The target was a HEPN domain-containing protein from Paenibacillus: MVEIKERLLVLKMHEDVCYSICLYMLQCETMACEAAKAALYNLMKCDSFFVEDSHTKSILLRKESMKCALQLVKLKS

The starting antibody Fv, numbered sequentially along each chain, was: VH: QVQLQQSGAELSKPGASVKMSCKASGYNFKVGDIHWIKQRPGQGLEWIGYILLYDGGTEYNQNFKDKATLTADKSSSTAYMELSSLTSEDSAVYYCARHLVPLDYWGQGTTLTVSS VL: DIQLTQSPSSLAVSAGDNVTMSCKSSQSLSSKDSPFHSLAWYQQKPGQSPKLLIYWASRRESGVPDRFTGSGSGTDFTLTISRVQVEDLAIYYCHQDRGSTTFGGGTKLEIK

Modelled complex:
């Protein structure tokens, strides 16, 4: 089990990538920030994310970031 | 503006090694992966591998595992690819490309010629 | 591994024509937990590097003219170019990145 402090450190390493994916999709900094926060929150609760290798982490990060960005577009459109 | 500037053309002999570079500007280099793609004259695009810039993790096409080595230097915002044990089959244009969502920005390519 | 088969391998048309080209994948590029089709289209003009046109099967990249349209789902995908212009002379590649990365063999478009 990965401790909460370690999880927060890992998520901080991925903040910029998550935000950048959301910004690419949304083309709006305010919406991108909102979507990225949602994605990081969901990943904080995903146990497998913290124990996977770099390749699998990258896939999970991208999938969650894109999902949250799309959900935000649907809710606000 | 995002740019990927690749190093200049290389002329090498069989059996040698070559290291080419891909310098990124206009964005946070830690964001996104750098992919490398091979294109022989008159041929299609062949994926070599990528490097994750936030932790240095790499993945390779199985056909390139013993051929290519990917590295990066965050302080200079530069990705590198080294090709070893060169043969004439390695003569090609090599592209680097940023992978954020798709491969959205590509370098101009580095031409490698391996002469016998 | 996912294989991408493009057709036709080449075609020649007159300026102003509409053209359609196909990309078929050996496996579905959609899934229950991902509403996105991991399929992109790239244009490579003579002597140039590839340029992104379309991602997620149908989303046009910023700055790409609206005469370029991507469509399709699952295993069958299409790039359509309406009112083809002389500068559209290129090879067009489809690309998928679900897991590993794969390119199609390309479709060469020539303008008469």
């Amino acid at each position: 089990m990965v401790e909460i402090k370690e999880r927060l450190l890992v998520l901080k390493m991925h903040e910029d990538v998550c935000y950048s994916i959301c910004l690419y999709m949304l083309q709006c900094e305010t919406m991108a920030c909102e979507a990225a926060k949602a994605a990081l929150y969901n990943l904080m609760k995903c146990d497998s994310f913290f124990v996977e290798d770099s390749h699998t982490k990258s896939i999970l990060l991208r999938k969650e970031s894109m999902k949250c960005a799309l959900q935000l577009v649907k809710l606000k459109s | 503006q995002v740019q990927l500037q690749q190093s200049g053309a290389e002329l090498s002999k069989p059996g040698a090694s070559v290291k080419m570079s891909c310098k990124a500007s206009g964005y946070n280099f830690k964001v996104g992966d750098i992919h490398w793609i091979k294109q022989r004259p008159g041929q299609g695009l062949e994926w070599i591998g990528y490097i994750l810039l936030y932790d240095g993790g790499t993945e390779y096409n199985q056909n390139f595992k013993d051929k290519a080595t990917l590295t990066a230097d965050k302080s200079s915002s530069t990705a590198y690819m080294e090709l070893s044990s060169l043969t004439s089959e390695d003569s090609a244009v090599y592209y680097c490309a940023r992978h954020l969502v798709p491969l959205d920005y590509w370098g101009q390519g580095t031409t490698l010629t391996v002469s016998s | 591994d996912i294989q991408l088969t493009q057709s036709p391998s080449s075609l020649a048309v007159s300026a102003g024509d509409n053209v359609t080209m196909s990309c078929k994948s050996s496996q579905s590029l959609s899934s229950k937990d991902s509403p996105f089709h991991s399929l992109a289209w790239y244009q490579q003009k003579p002597g140039q590097s590839p340029k992104l046109l379309i991602y997620w099967a149908s989303r046009r990249e910023s700055g790409v003219p609206d005469r370029f349209t991507g469509s399709g789902s699952g295993t069958d995908f299409t790039l359509t170019i309406s009112r083809v212009q002389v500068e559209d002379l290129a090879i067009y590649y489809c690309h998928q990145d679900r897991g590993s990365t794969t390119f199609g063999g390309g479709t060469k478009l020539e303008i008469k």

All structures and binding outcomes were computed predictions, not measurements.

Predicted binding after heavy L100I and D104L was far weaker than for the starting baseline. In CDR-H3, L100 had rested against target S20, I21 and Y24, its backbone hydrogen-bonded to target R62, while D104 adjoined the same tyrosine. The variant could not be placed reliably, leaving the cause unresolved.

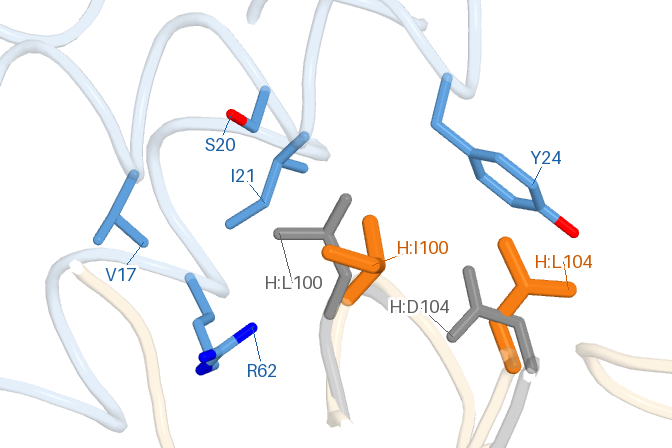
Heavy L100I and D104L near target I21, Y24 and R62, with old side chains gray, new ones orange and target residues blue. These views use one predicted model apiece and draw its polar contacts as dashes; the discussion ignores those that don't recur across predictions.

Following heavy D55E and light S34I, the target was predicted to be bound better. In CDR-H2, the longer glutamate exchanged a hydrogen bond to target S54 for one to H14. In CDR-L1, isoleucine reached target K63 and K67, whose hydrocarbon stems can accommodate a nonpolar neighbor. Although heavy N28 lost its bond to target D16, this variant became the baseline.

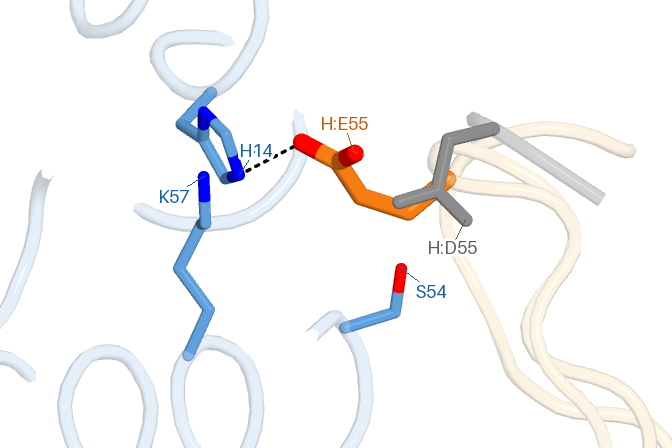
Heavy D55E near target H14, S54 and K57.

With heavy G57S and V101L, modelled binding was reduced. Serine added a hydrogen bond to target S54, but heavy E55 lost its bond to target H14. Leucine kept valine's contacts with target I21, Y24 and M66, yet lost the backbone bond to R62, suggesting that the larger side chain shifted CDR-H3.

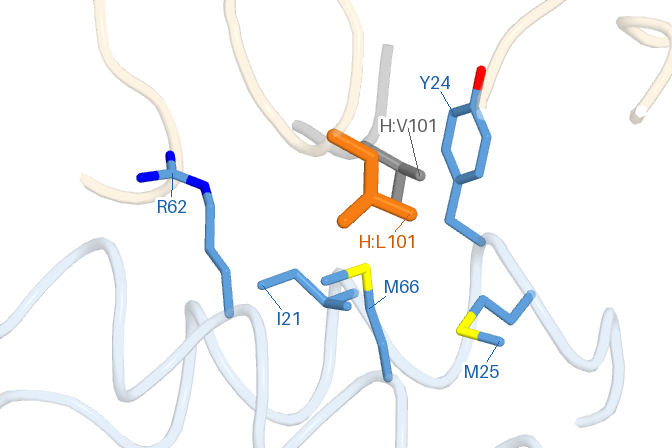
Heavy V101L among target I21, Y24, R62 and M66.

Heavy Y54Q with light R59N and E61F was computed to be unfavorable for binding. Glutamine traded tyrosine's contact with target H14 for contact with M13, including a bond to its backbone. In CDR-L2, the hydrogen bonds from R59 to the target M25 backbone and from E61 to target Y24 disappeared, plausibly outweighing that gain.

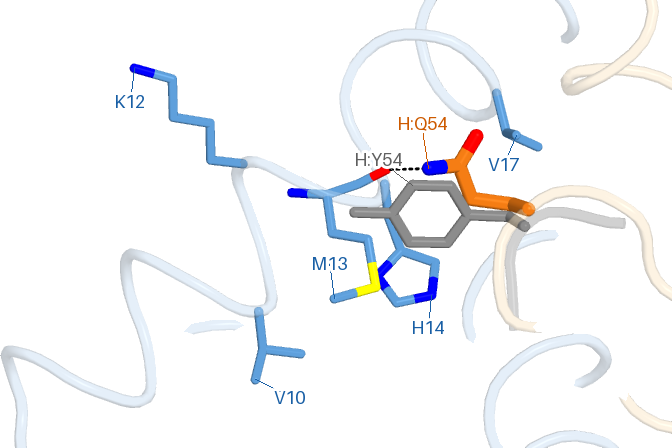
Heavy Y54Q near target M13, H14 and V17.

Binding after heavy L100T and P102I was predicted to be much weaker. No dependable complex emerged. Both original residues had met target Y24; threonine offers less nonpolar surface than leucine, and removing proline may have loosened the loop.

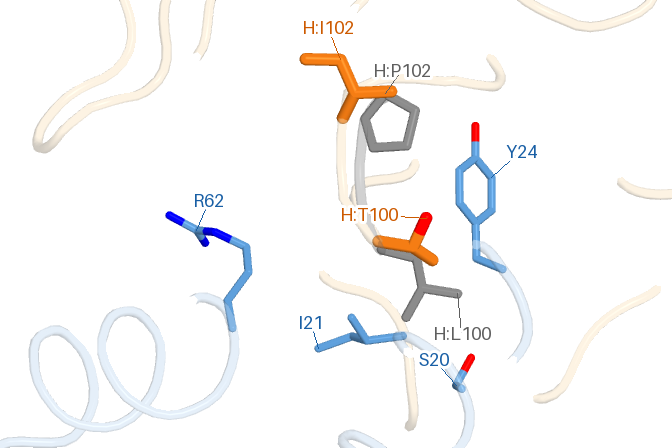
Heavy L100T and P102I near target S20, I21, Y24 and R62.

Following heavy D33Q, L52R and Y54F, the target was expected to be bound far worse than by the baseline. The binding geometry was uncertain. D33 had only grazed target S58, whereas L52 had lain against target S54 and S58, and Y54 against H14. A long, charged arginine may have fitted poorly in place of leucine.

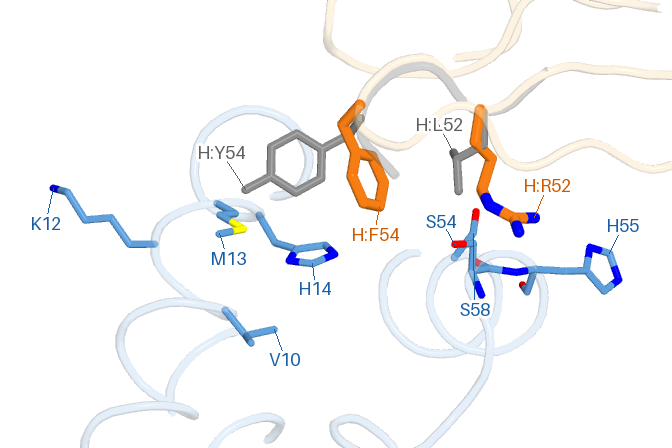
Heavy Y54F and L52R, overlaid on the earlier pose, near target H14, S54 and S58.

With heavy Y54F and light R59K and E61K, predicted binding was reduced. Phenylalanine extended the ring's contacts from target H14 to M13 and V17. Neither lysine engaged the target steadily, however, so the CDR-L2 bonds to target M25 and Y24 were lost again. Retaining a positive charge at light 59 did not preserve arginine's interaction.

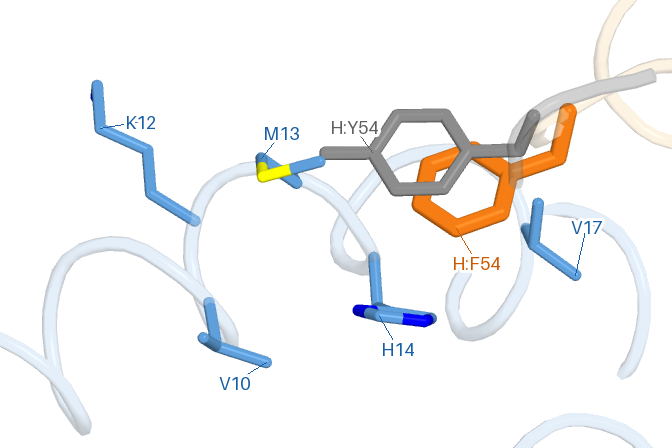
Heavy Y54F near target M13, H14 and V17.

Heavy L52Y and P102Y with light Y55L were strongly unfavorable for modelled binding. Heavy Y52 gained a hydrogen bond to target H14, but heavy Y102 and light framework L55 largely gave up contact with target Y24. Heavy H99 and V101 also lost their bonds to target R62. A new salt bridge from heavy D33 to that arginine apparently could not compensate.

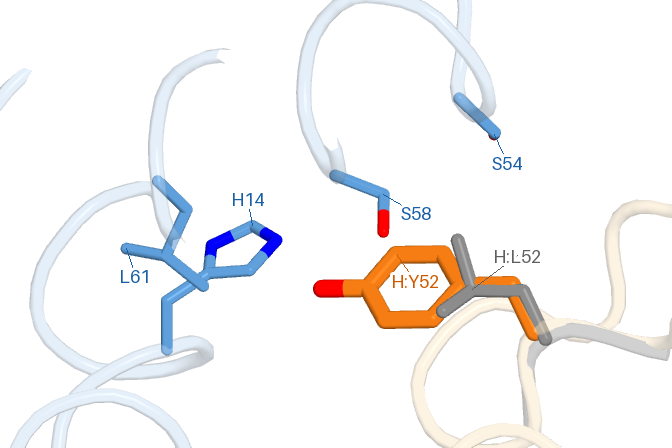
Heavy L52Y near target H14, S54 and S58.

Computed binding after heavy Y50R and Y54F was weaker. Phenylalanine again reached target M13, H14 and V17. However, CDR-H2 Y50 had both lain against target H55 and hydrogen-bonded to it, whereas arginine scarcely reached it. Heavy E59 lost that histidine too, suggesting that the tyrosine helped secure this region.

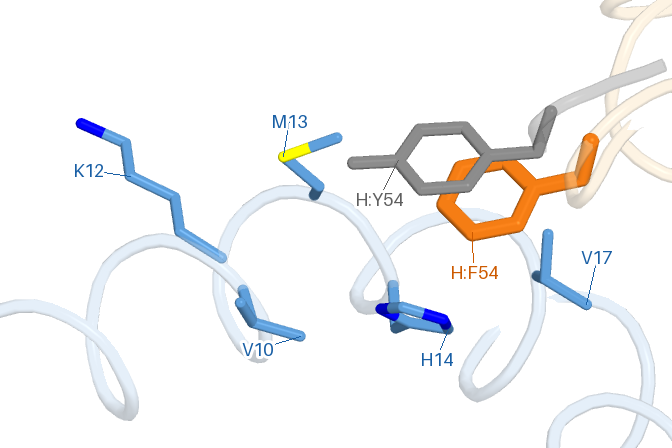
Heavy Y54F beside target M13, H14 and V17.

Following heavy D33S and D104L and light S31Y, the target was predicted to be bound far worse. No reliable pose was found. Heavy D33 and light S31 had made only marginal contacts, with target S58 and K63 respectively. D104L, beside target Y24, had also appeared in the first variant, making it a suspect, though it was never tested alone.

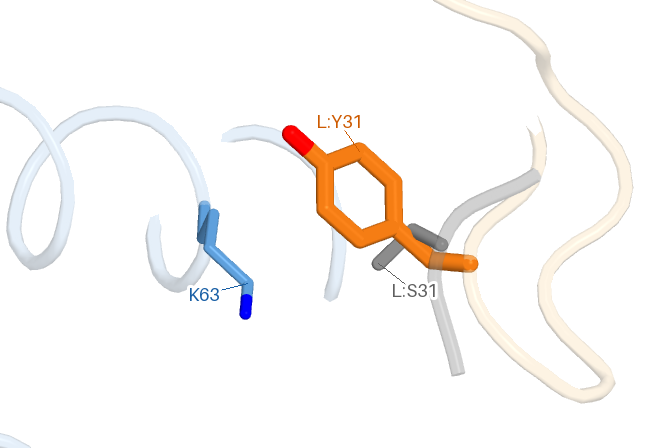
Light S31Y, overlaid on the earlier pose, near target K63.

With heavy E59R and L100D and light W56I, modelled binding was sharply reduced. The complex could not be confidently modelled. Aspartate put a charge where leucine had met nonpolar target I21 and Y24, a probable mismatch. The other substitutions removed a broad CDR-L2 ring from target M25 and M66 and reversed a charge beside target H55.

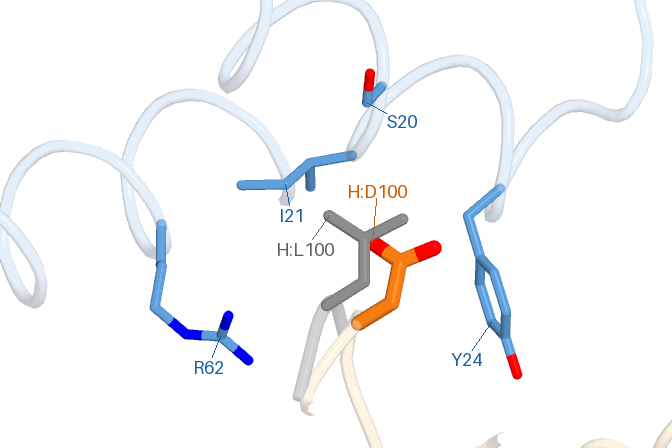
Heavy L100D, overlaid on the earlier pose, near target I21, Y24 and R62.

Heavy L52M and Y54H with light R98T were predicted to favor binding. Methionine preserved the contacts with target S54 and S58. Histidine, a ring that can also hydrogen-bond, kept target H14 while adding contact with M13 and a bond to its backbone. In CDR-L3, threonine only brushed target K63, but neighboring light G99 gained a backbone bond to target H55. Any of these substitutions could have contributed, and all entered the new baseline.

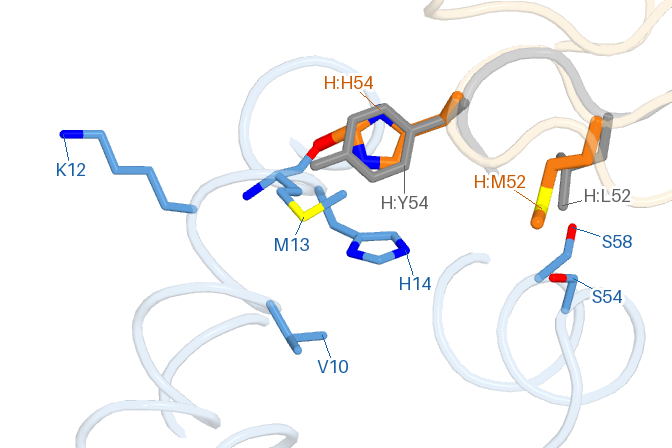
Heavy Y54H and L52M near target M13, H14, S54 and S58.

Expected binding after heavy N28S and E55R and light F36I was far weaker. The variant had no trustworthy pose. N28 had hardly contacted target D16, while F36 had covered target M66 and L70. E55 had hydrogen-bonded to target S54 and formed a salt bridge with K57, so arginine may have replaced attraction with repulsion.

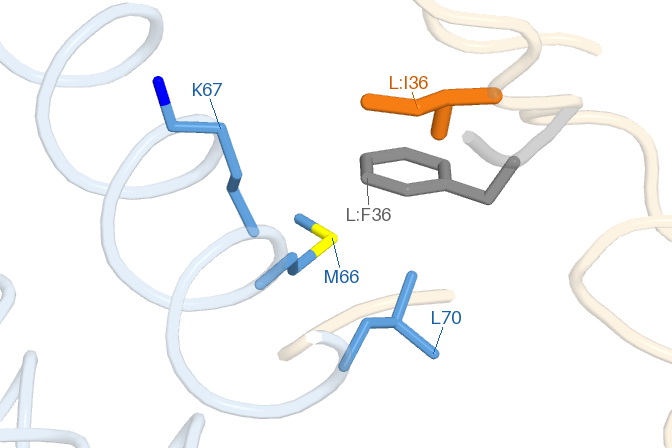
Light F36I, overlaid on the earlier pose, near target M66, K67 and L70.

Following heavy L100I and light S31D and F36Q, the target was predicted to be bound far better. Isoleucine retained all of leucine's contacts, so L100I, also present in the first variant, could be accommodated. In CDR-L1, aspartate formed a salt bridge with target K63 where serine had lacked a steady partner, while glutamine surrendered most of phenylalanine's contact with target M66 and L70. Heavy H54 also gained a bond to target H14. The salt bridge was a plausible contributor, though not isolated. This variant became the baseline.

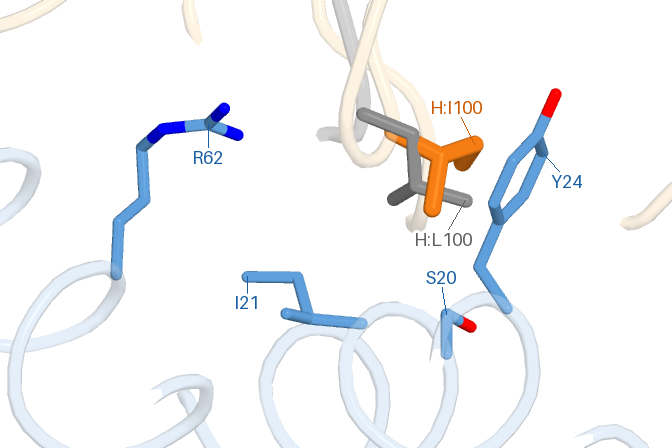
Heavy L100I near target S20, I21, Y24 and R62.

With heavy G57V and light R59N and E61F, computed binding was greatly reduced. Valine added contact with target S54, but heavy E55 no longer nestled against that serine. The light-chain bonds to target M25 and Y24 vanished once more, and a new bond from heavy D104 to target Y24 seemingly did not make up for them.

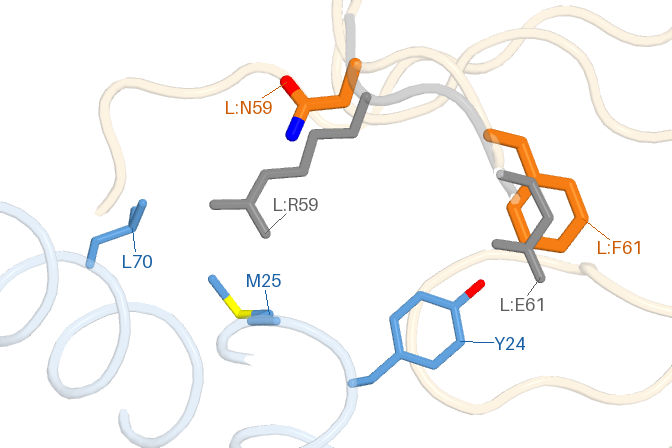
Light R59N and E61F near target Y24 and M25.

Heavy Y50G and I100T with light D97Y were highly unfavorable for predicted binding. Glycine abandoned target H55. Threonine kept the backbone bond to target R62 but lost the contacts with S20, I21 and Y24, consistent with a need for nonpolar bulk. Light D97Y also removed the CDR-L3 salt bridge to target R62.

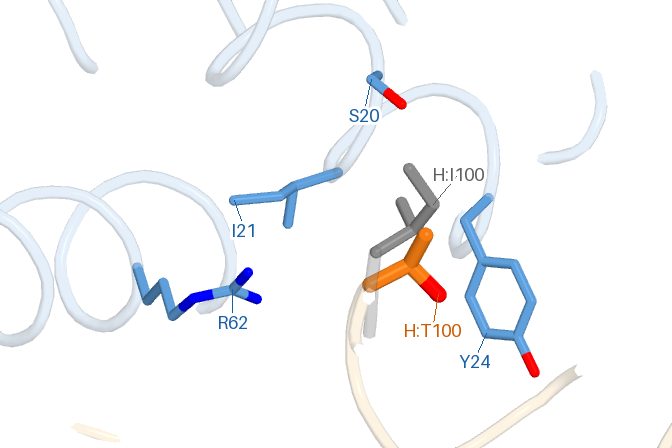
Heavy I100T near target S20, I21, Y24 and R62.

Modelled binding after heavy G32A and G57V was weaker. CDR-H1 position 32 had no steady target contact before or after. Valine again met target S54, while heavy M52, H54 and E55 lost contacts with target H55, M13 and S54 respectively. Replacing either glycine may have disturbed the loop arrangement.

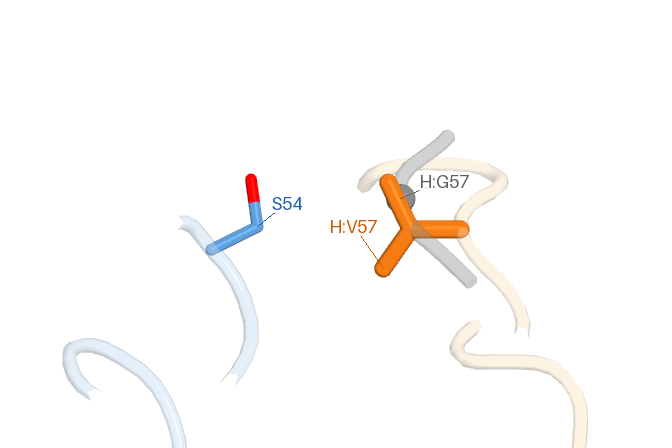
Heavy G57V beside target S54.

Following heavy M52T and light Y55V and E61I, the target was expected to be bound worse than by the baseline. The shorter threonine lost most of methionine's contact with target S54 and H55. Both light-chain replacements only skimmed target Y24, giving up an aromatic contact and a hydrogen bond. Heavy V101 also withdrew from target M25 and M66.

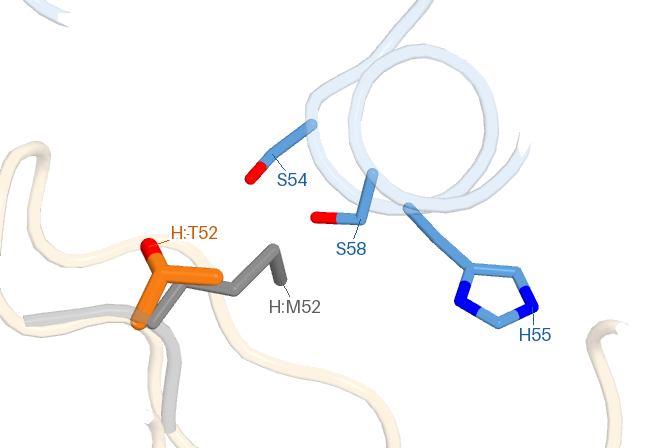
Heavy M52T near target S54, H55 and S58.

The best design carried heavy L52M, Y54H, D55E and L100I with light S31D, S34I, F36Q and R98T. It had a confidently modelled interface and was predicted to bind far better than the starting antibody.

Its sequence was: VH: QVQLQQSGAELSKPGASVKMSCKASGYNFKVGDIHWIKQRPGQGLEWIGYIMLHEGGTEYNQNFKDKATLTADKSSSTAYMELSSLTSEDSAVYYCARHIVPLDYWGQGTTLTVSS VL: DIQLTQSPSSLAVSAGDNVTMSCKSSQSLSDKDIPQHSLAWYQQKPGQSPKLLIYWASRRESGVPDRFTGSGSGTDFTLTISRVQVEDLAIYYCHQDTGSTTFGGGTKLEIK

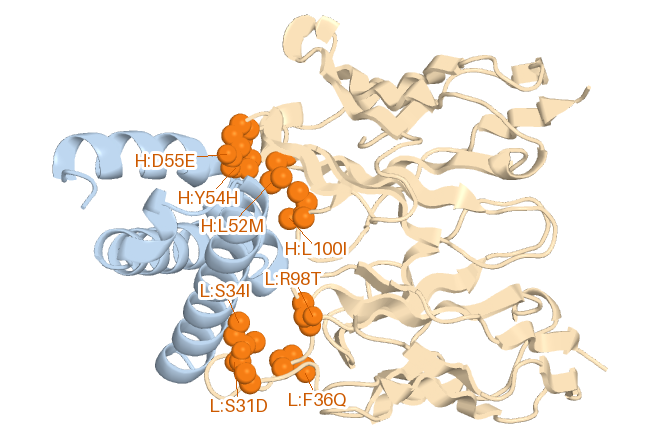
The final complex, with the target pale blue, the binder pale orange and side chains that differ from the start as orange spheres.

Overall, the predictions favored a nonpolar center against the target's helices: leucine or isoleucine at heavy 100, valine at 101 and proline at 102, covering target I21 and Y24. Light Y55 and W56 extended this surface across target Y24, M25 and M66. Polar partners surrounded it. Target R62 was held by heavy H99, the CDR-H3 backbone and light D97, while light R59 and E61 bonded to the target M25 backbone and Y24. Near target K63 and K67, the preferred design placed an acid at light 31 and a nonpolar side chain at light 34. In CDR-H2, it used tyrosine at 50 for target H55, methionine at 52 and glutamate at 55 beside target S54, and histidine at 54 for target M13 and H14.

The predictions disfavored variants with polar residues at heavy 100, leucine at heavy 104, arginine at heavy 50, 52, 55 or 59, or replacements for heavy G57 or light Y55, R59 and E61. Because substitutions always came in groups, these preferences remained inferences, but a new contact seldom appeared to repay the disruption of established ones around target Y24, H55 and R62.